# Side-chain requirements for a minibinder against a Streptomyces primase/polymerase domain protein

An exposed β-strand poses a mixed chemical problem. Its backbone offers hydrogen bonds to almost any partner strand, so recognition must also draw on the surrounding side chains, which at this site included aromatic, aliphatic and charged groups. The target was a Streptomyces DNA primase/polymerase bifunctional N-terminal domain-containing protein, and the binder was a 72-residue minibinder. All structures and outcomes here reflect a computed view of the interface, not laboratory measurements.

Target sequence, possibly a single domain of the protein: METTNNHPILLWTPPSGHSAQLQPAGTSWDVVRVPRFIGRPALESLGGATGAVIENPIDGVLYWLIEPGAATEWDMRLLPSVEVWGATAYIEVPPVARTTGAGVHWRVPLRHDRHLTDPAALLAALKIATSAALGPREGATR

Starting binder sequence: QLPDDYYLNVRIDGRSGGVRVEVEIALNPETPDEEANALFDQAEEIFRDSEEQRAALRRARERARELFGFPQ

Computed backbone of the complex, before any changes:
């Protein structure tokens, strides 16, 4: 029991009722908001390594959850259209049982020990997906 | 997929407690009425210090009511 004292997952749970709720980023997790055309290939690259993923089909985006502050050093110029949202953002978090539908839902459901995605793995997957979708960044050697 | 005019994405930014705050709400015809109203109530509380953003949220709620027919 006490062997998991550094277990940040236990500090946060999604809404357990029947309704989505606005919840703040920046405390339990930061949000990486990814357009679906990049996010779906990135999700395939991550496979079982991904943490939970929220899908918003209305805006065509996927949301990953990462440790707060973990994306501070990311070069966002390599990831056009990807946003990292911290303490100044509130997003809709669907109830734990909502895993399908035309509204906001869990594309990858929470697991009891991993709602967060490893930031390095996510960044690598997003870079691969972005390069495949948009082509190499300007400045590469000829 | 449904045409984009059958959904409402509300993205409101402003100041609350001296910091800039952003709220995103996505609604469609399948959104339960109680959920939609609760989301707008939560957003208005987030902007309790900003009447301008609260007024924008009330207008967005009225637009959602017109599009999807849910009560206020």
């Amino acid at each position: 029991m006490e062997t998991t004292n550094n277990h940040p997952i236990l500090l946060w749970t999604p809404p357990s009722g029947h309704s989505a709720q606005l919840q703040p980023a920046g405390t339990s997790w930061d949000v990486v908001r990814v357009p679906r055309f990049i996010g779906r290939p990135a999700l395939e690259s991550l496979g079982g390594a991904t943490g939970a993923v929220i899908e918003n089909p209305i805006d065509g985006v996927l949301y990953w959850l990462i440790e707060p502050g973990a994306a501070t050093e990311w070069d966002m110029r390599l990831l056009p259209s990807v946003e990292v949202w911290g303490a100044t953002a509130y997003i809709e978090v669907p109830p734990v049982a909502r895993t399908t539908g035309a509204g906001v839902h869990w594309r990858v459901p929470l697991r009891h020990d991993r709602h967060l995605t490893d930031p390095a793995a996510l960044l690598a997957a997003l870079k691969i997906a972005t390069s495949a979708a948009l082509g190499p960044r300007e400045g590469a050697t000829r | 997929q449904l045409p984009d005019d059958y959904y409402l994405n509300v993205r409101i930014d402003g100041r609350s407690g001296g910091v800039r705050v952003e709220v995103e709400i996505a609604l469609n015809p399948e959104t339960p009425d109680e959920e939609a109203n609760a989301l707008f109530d939560q957003a208005e509380e987030i902007f309790r210090d900003s009447e301008e953003q609260r007024a924008a949220l009330r207008r967005a709620r009225e637009r959602a009511r017109e599009l999807f027919g849910f009560p206020q």

In the starting model, the binder's second strand paired with the target backbone at Thr88 and Tyr90. Its first helix lay against target residues Ser19 to Leu22, and its loops reached target Ile58. Each design was made from, and compared with, the best one so far, called the reference. Substitutions always refer to the binder.

## The pairing strand

With Val21 changed to Leu and Ile25 to Arg, the binder was predicted to bind the target less readily. These second-strand residues had rested on target Tyr90 and Leu22, respectively, and the variant could not be placed reliably. A charge beside a leucine may have been costly, but the substitutions were not tested separately.

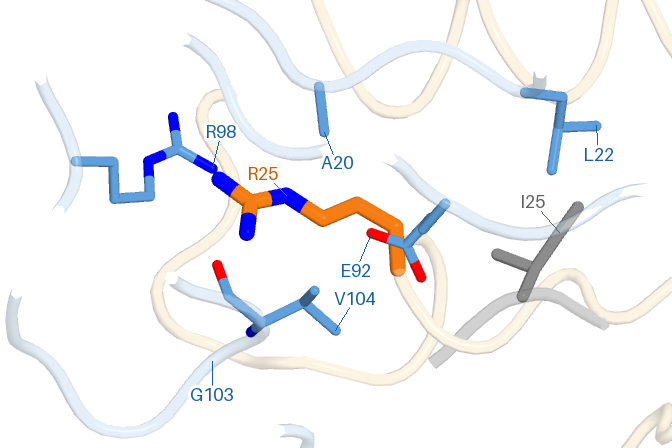
Ile25 to Arg, overlaid on the earlier design's pose near target Leu22, Glu92 and Arg98, with the old side chain gray, the new one orange and target residues blue. Throughout, dashed lines are the polar contacts of just the one model drawn; the text counts only contacts that most of the models share.

In the mutant combining Val21 to Leu with Glu24 to Ile, predicted target binding was preserved. Leu21 touched target Thr88 and Tyr90. Glu24 had formed a salt bridge with target Arg33, hydrogen-bonded to target Tyr63 and lain against target Trp85, whereas Ile24 only grazed target Asp59 and Glu92. Relief of repulsion from that aspartate may have offset the losses. The tolerance of Leu21 here also cast suspicion on Arg25 in the preceding design. Neither pair was kept.

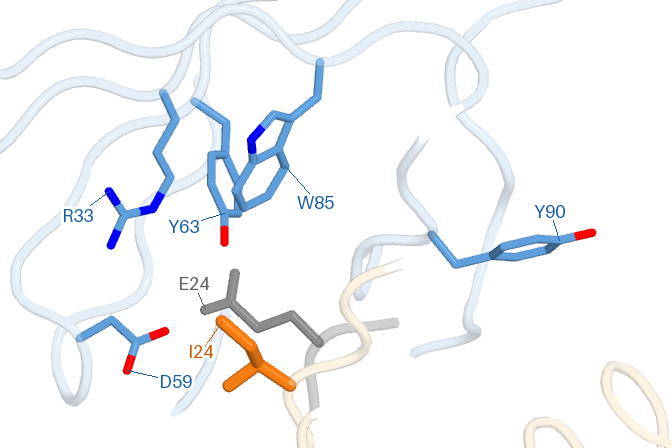
Glu24 to Ile, with target Arg33, Asp59, Tyr63, Trp85 and Tyr90.

## The helix and the loop before it

Glu35 to Phe gave a worse predicted binder. This helix glutamate had lain against target Ser19 and Ala20, hydrogen-bonded to the latter's backbone and formed a salt bridge with target Arg98. Phenylalanine can supply neither polar interaction, which may explain why no dependable pose emerged.

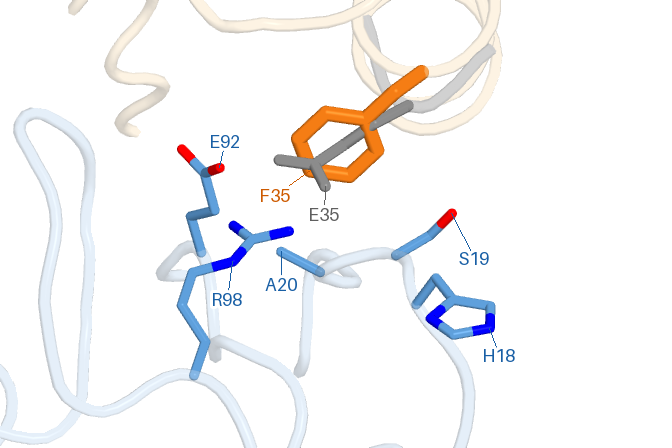
Glu35 to Phe, with target Ser19, Ala20, Glu92 and Arg98.

Relative to the reference, Asn28 to Phe left the predicted association about the same. The loop asparagine had touched target Ile58 and hydrogen-bonded to the backbone of target Ala102; the ring instead covered target Ile58, Ala102 and Gly103. Binder Val19 and Arg20 gained contact with target Thr88, while binder Ala26 left target Ile58. Gains and losses apparently balanced, and the substitution was set aside.

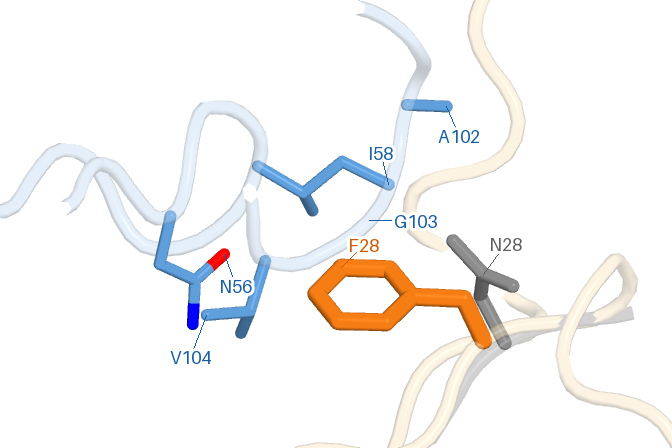
Asn28 to Phe, with target Ile58, Ala102 and Gly103.

With Leu39 changed to Arg, the binder was expected to bind far less readily. The helix leucine had fitted against target Gln21, Leu22 and Glu92, and the variant had no well-defined placement. Despite the nearby acid, this patch seemed unable to accommodate a long, charged side chain.

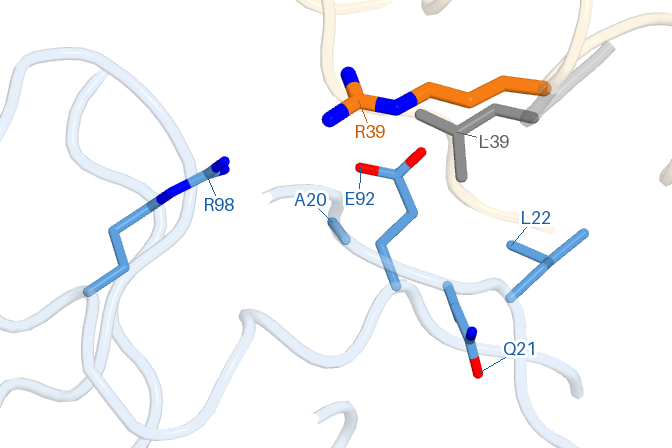
Leu39 to Arg, with target Gln21, Leu22, Glu92 and Arg98.

In the Asn28 to Val mutant, predicted target binding was enhanced. Valine gave up the hydrogen bond to target Ala102 and made nonpolar contact with target Ile58, Ala102 and Gly103. Phenylalanine had reached the same residues without benefit, suggesting that valine's compact, branched shape mattered beyond its hydrophobicity. This design became the reference.

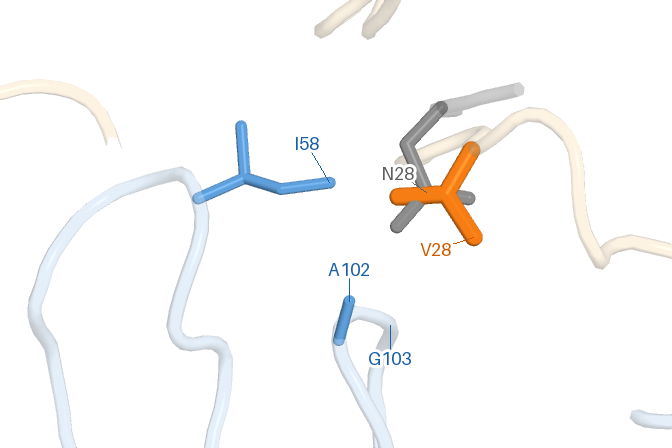
Asn28 to Val, with target Ile58, Ala102 and Gly103.

## The N-terminal loop and the strand–helix face

Tyr7 to Ile yielded a poorer binder in the prediction. Both loop residues touched target Ile58, but neighbouring binder Asn9 lost the contact it made with that residue in the reference. The broader ring may have helped position this segment, and Tyr7 was retained.

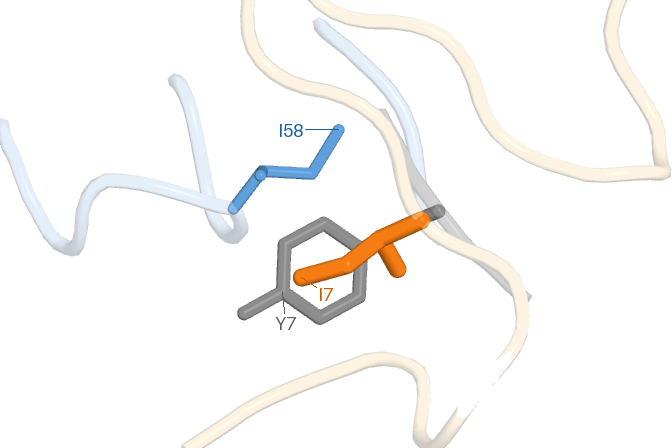
Tyr7 to Ile, with target Ile58.

Compared with the reference, Val23 to Tyr weakened the modelled association. Either side chain at this strand position met target Leu22 and Tyr90. With tyrosine, however, binder Ile25 shifted from target Leu22 to target Glu92, and binder Ile46 reached that leucine instead. The ring probably crowded a cluster that valine already filled.

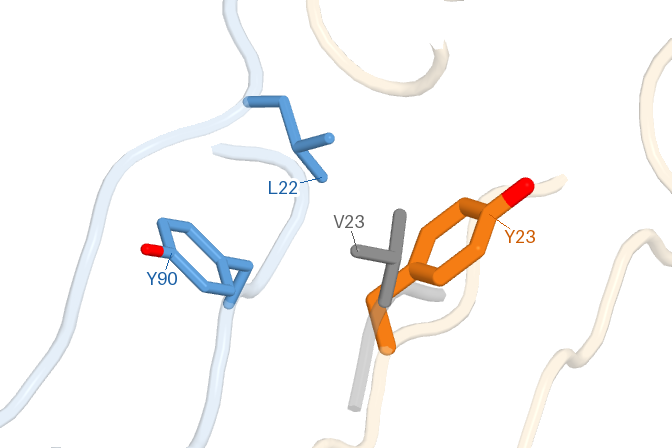
Val23 to Tyr, with target Leu22 and Tyr90.

Carrying Leu39 to His, the binder was predicted to engage the target less readily. Histidine hydrogen-bonded to target Glu92 and the backbone of target Ala20, but no longer touched target Leu22. The new polar interactions apparently did not compensate for leucine's nonpolar fit.

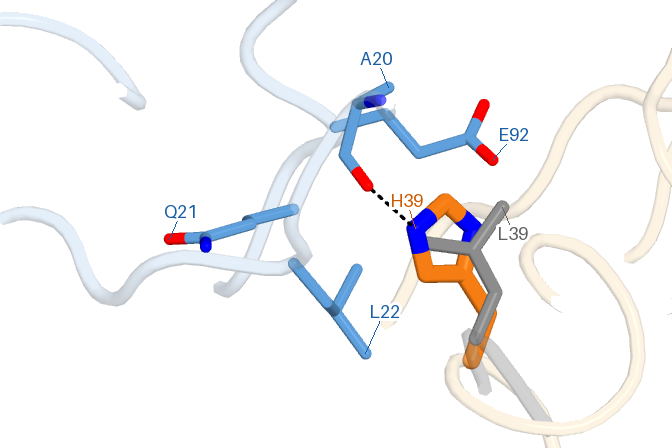
Leu39 to His, with target Ala20, Gln21, Leu22 and Glu92.

For the Glu35 to Gln mutant, computed target binding was diminished. The salt bridge to target Arg98 became a neutral hydrogen bond, and contact with target Ala20 disappeared. Binder Asn9 also switched its hydrogen bond from target Asp59 to target Asn56, and binder Leu39 left target Leu22. Together with the phenylalanine result, this suggested that a negative charge was useful here despite the proximity of target Glu92.

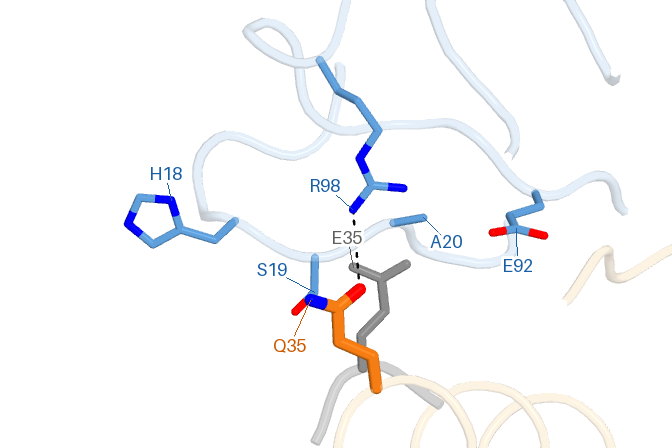
Glu35 to Gln, with target Ser19, Ala20, Glu92 and Arg98.

Glu24 to Asn brought essentially no change in predicted binding. Asparagine kept the backbone pairing with target Tyr90 but shed glutamate's side-chain interactions, attractive and repulsive alike. Binder Arg11 meanwhile moved its salt bridge from target Glu83 to target Asp59. The bridge to target Arg33 again appeared dispensable, although the reference stayed unchanged.

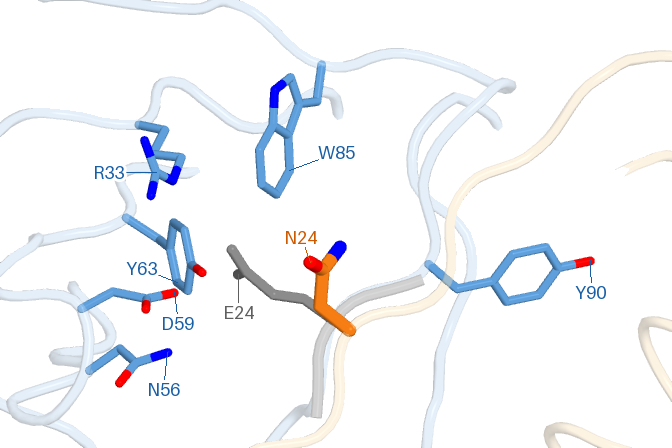
Glu24 to Asn, with target Arg33, Asp59, Tyr63, Trp85 and Tyr90.

Relative to the reference, Ile46 to Phe weakened the predicted association. This helix position kept target Tyr90 and added target Leu22, while binder Asn9 lost its contact with target Ile58 and its hydrogen bond to target Asp59, which it now merely touched. The extra bulk may have shifted the binder enough to disturb distant interactions.

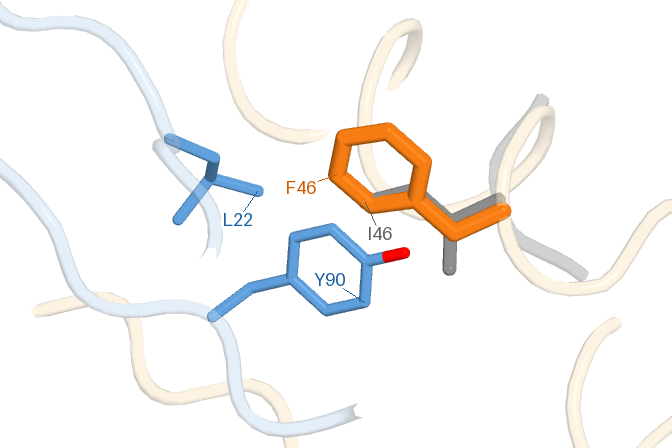
Ile46 to Phe, with target Leu22 and Tyr90.

## The strand's flanks and the periphery

With Glu22 changed to Ile, the binder was predicted to bind more readily. In the reference, this glutamate lay on target Trp85, close to the like charge of target Glu83. Isoleucine preserved the backbone pairing with target Thr88 and Tyr90 and rested against target Trp85 and Ala89. Less repulsion and better nonpolar coverage plausibly both contributed. Ile22 joined Val28 in the reference.

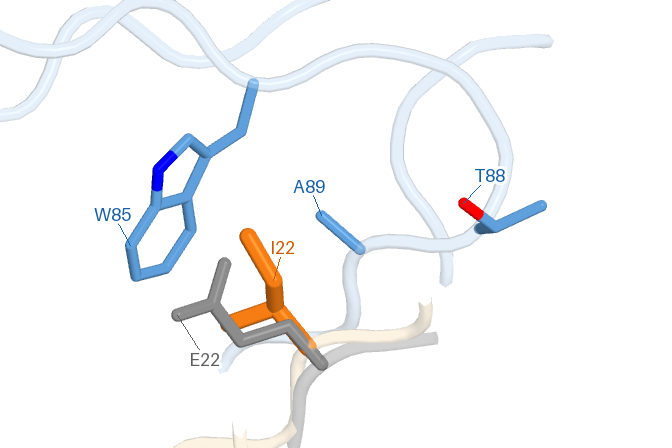
Glu22 to Ile, with target Trp85, Thr88 and Ala89.

In the Tyr6 to Asp mutant, modelled target binding was preserved. Neither loop residue made lasting contact with the target, consistent with indifference to so different a side chain. The substitution was not carried forward.

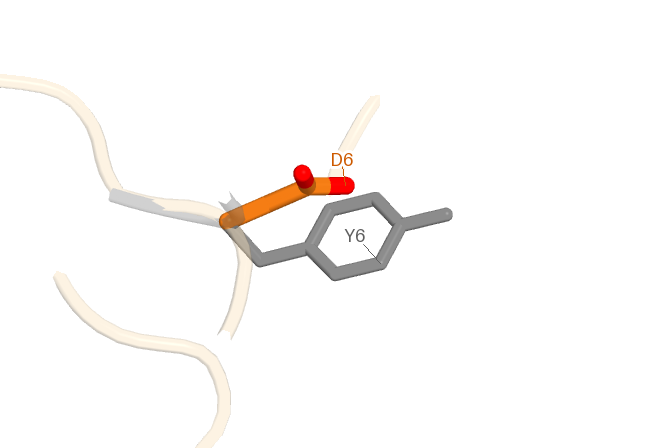
Tyr6 to Asp, with no target residue near enough to be drawn.

Ala26 to Arg produced a worse predicted binder. Arginine kept this strand position's contact with target Ile58 and its backbone hydrogen bond to target Glu92, adding a salt bridge to target Asp59 and a hydrogen bond to target Asn56. Binder Val28, however, lost touch with target Ile58. Disturbing that packing may have cost more than the polar contacts returned.

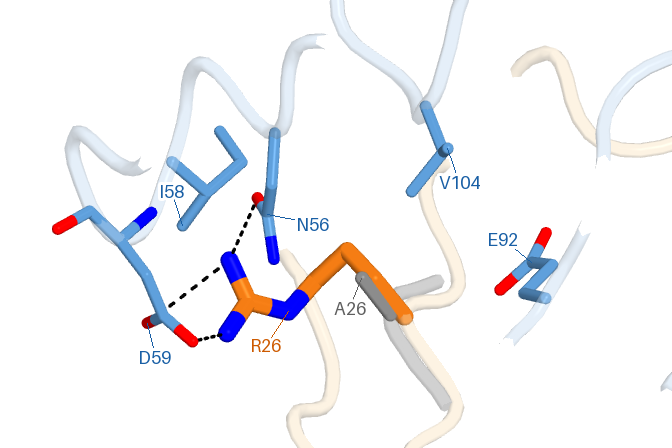
Ala26 to Arg, with target Asn56, Ile58, Asp59 and Glu92.

Against the reference, Asp33 to Ser strengthened the computed association. Neither residue, near the beginning of the helix, contacted the target consistently, so the contacts did not explain the gain. Ser33 was carried into the reference.

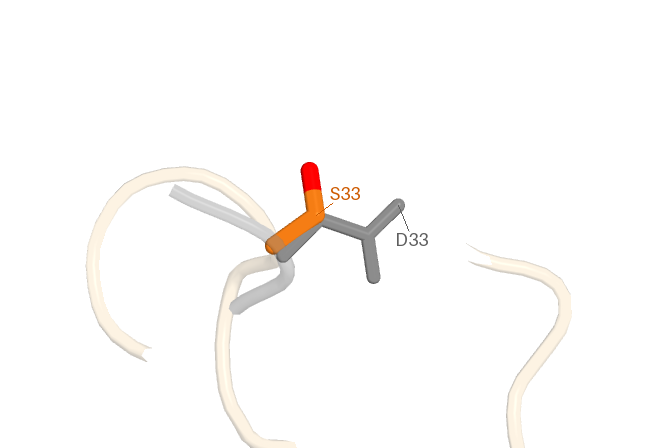
Asp33 to Ser, with no target residue close enough to appear.

## The aromatic patch and the adjoining helix

With Val21 changed to Ser and Glu24 to Tyr, the binder was expected to bind more readily. Ser21 still touched target Tyr90. Tyr24 kept the backbone pairing and the contact with target Trp85, giving up the interactions with target Arg33 and Tyr63 and the repulsion from target Asp59. Binder Arg11 lost its contacts with target Glu83 and Trp85, along with its unfavourable proximity to target Arg33. A neutral ring may suit the tryptophan, but neither substitution could be credited alone. Both entered the reference.

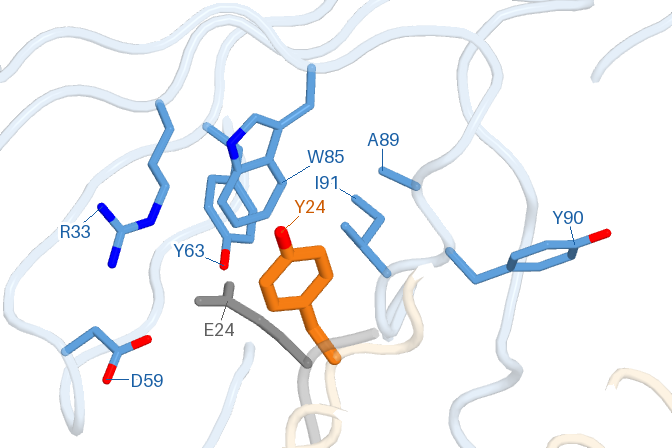
Glu24 to Tyr, with target Arg33, Asp59, Tyr63, Trp85 and Tyr90.

In the Ile46 to Thr mutant, predicted target binding was diminished. Both residues touched target Tyr90, so the contacts alone offered no explanation. Threonine presumably presented too little nonpolar surface, where phenylalanine had presented too much bulk.

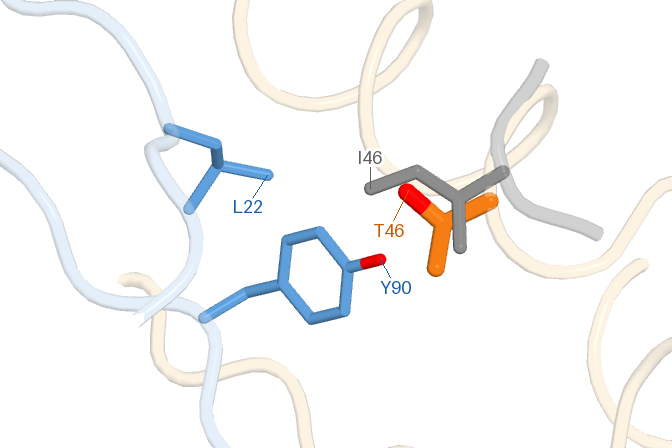
Ile46 to Thr, with target Leu22 and Tyr90.

Leu39 to Tyr gave a far worse predicted binder. Tyrosine retained target Gln21, Leu22 and Glu92 as partners and added target Ala20, while binder Glu35 no longer lay near target Glu92. These contacts did not account for so large a loss. Alongside arginine and histidine, the result suggested a site fitted to leucine's size and aliphatic character.

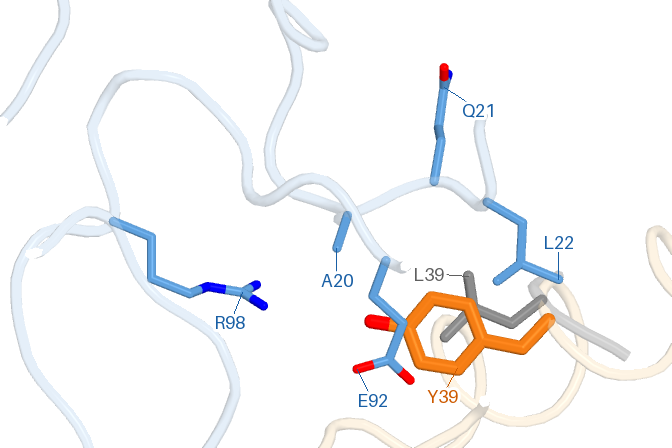
Leu39 to Tyr, with target Ala20, Gln21, Leu22 and Glu92.

## The interface as a whole

The best design overall combined Val21 to Ser, Glu22 to Ile, Glu24 to Tyr, Asn28 to Val and Asp33 to Ser. It was predicted to bind far better than the starting design, and its interface was modelled with confidence.

Final binder sequence: QLPDDYYLNVRIDGRSGGVRSIVYIALVPETPSEEANALFDQAEEIFRDSEEQRAALRRARERARELFGFPQ

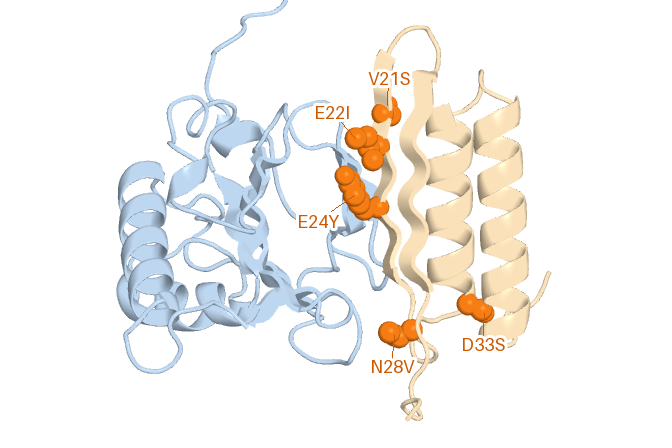
The final complex, with the target pale blue, the binder pale orange and side chains that differ from the start as orange spheres.

The predictions favoured a binder strand whose backbone bonded to target Thr88, Tyr90 and Glu92 through positions 22, 24 and 26. Beside target Trp85, they preferred isoleucine to glutamate at binder position 22. Position 24 was permissive, with tyrosine beneficial in the one design that paired it with Ser21. Around target Leu22 and Tyr90, they favoured moderately sized aliphatic residues: binder Val23, Leu39, Ile46 and, less certainly, Ile25. Near target Ile58 the preferred binder residues were aromatic Tyr7, small Ala26 and compact Val28, while target Arg98 was best met by the charge of binder Glu35. Binder Ser33 helped without any steady contact.

The changes to avoid, by the same predictions, were aromatic bulk at binder positions 23 and 46, a small polar residue at 46, loss of the acid at 35, and arginine at 26 or probably 25. Above all, they disfavoured charged or aromatic replacements for binder Leu39, even those that added contacts with the target.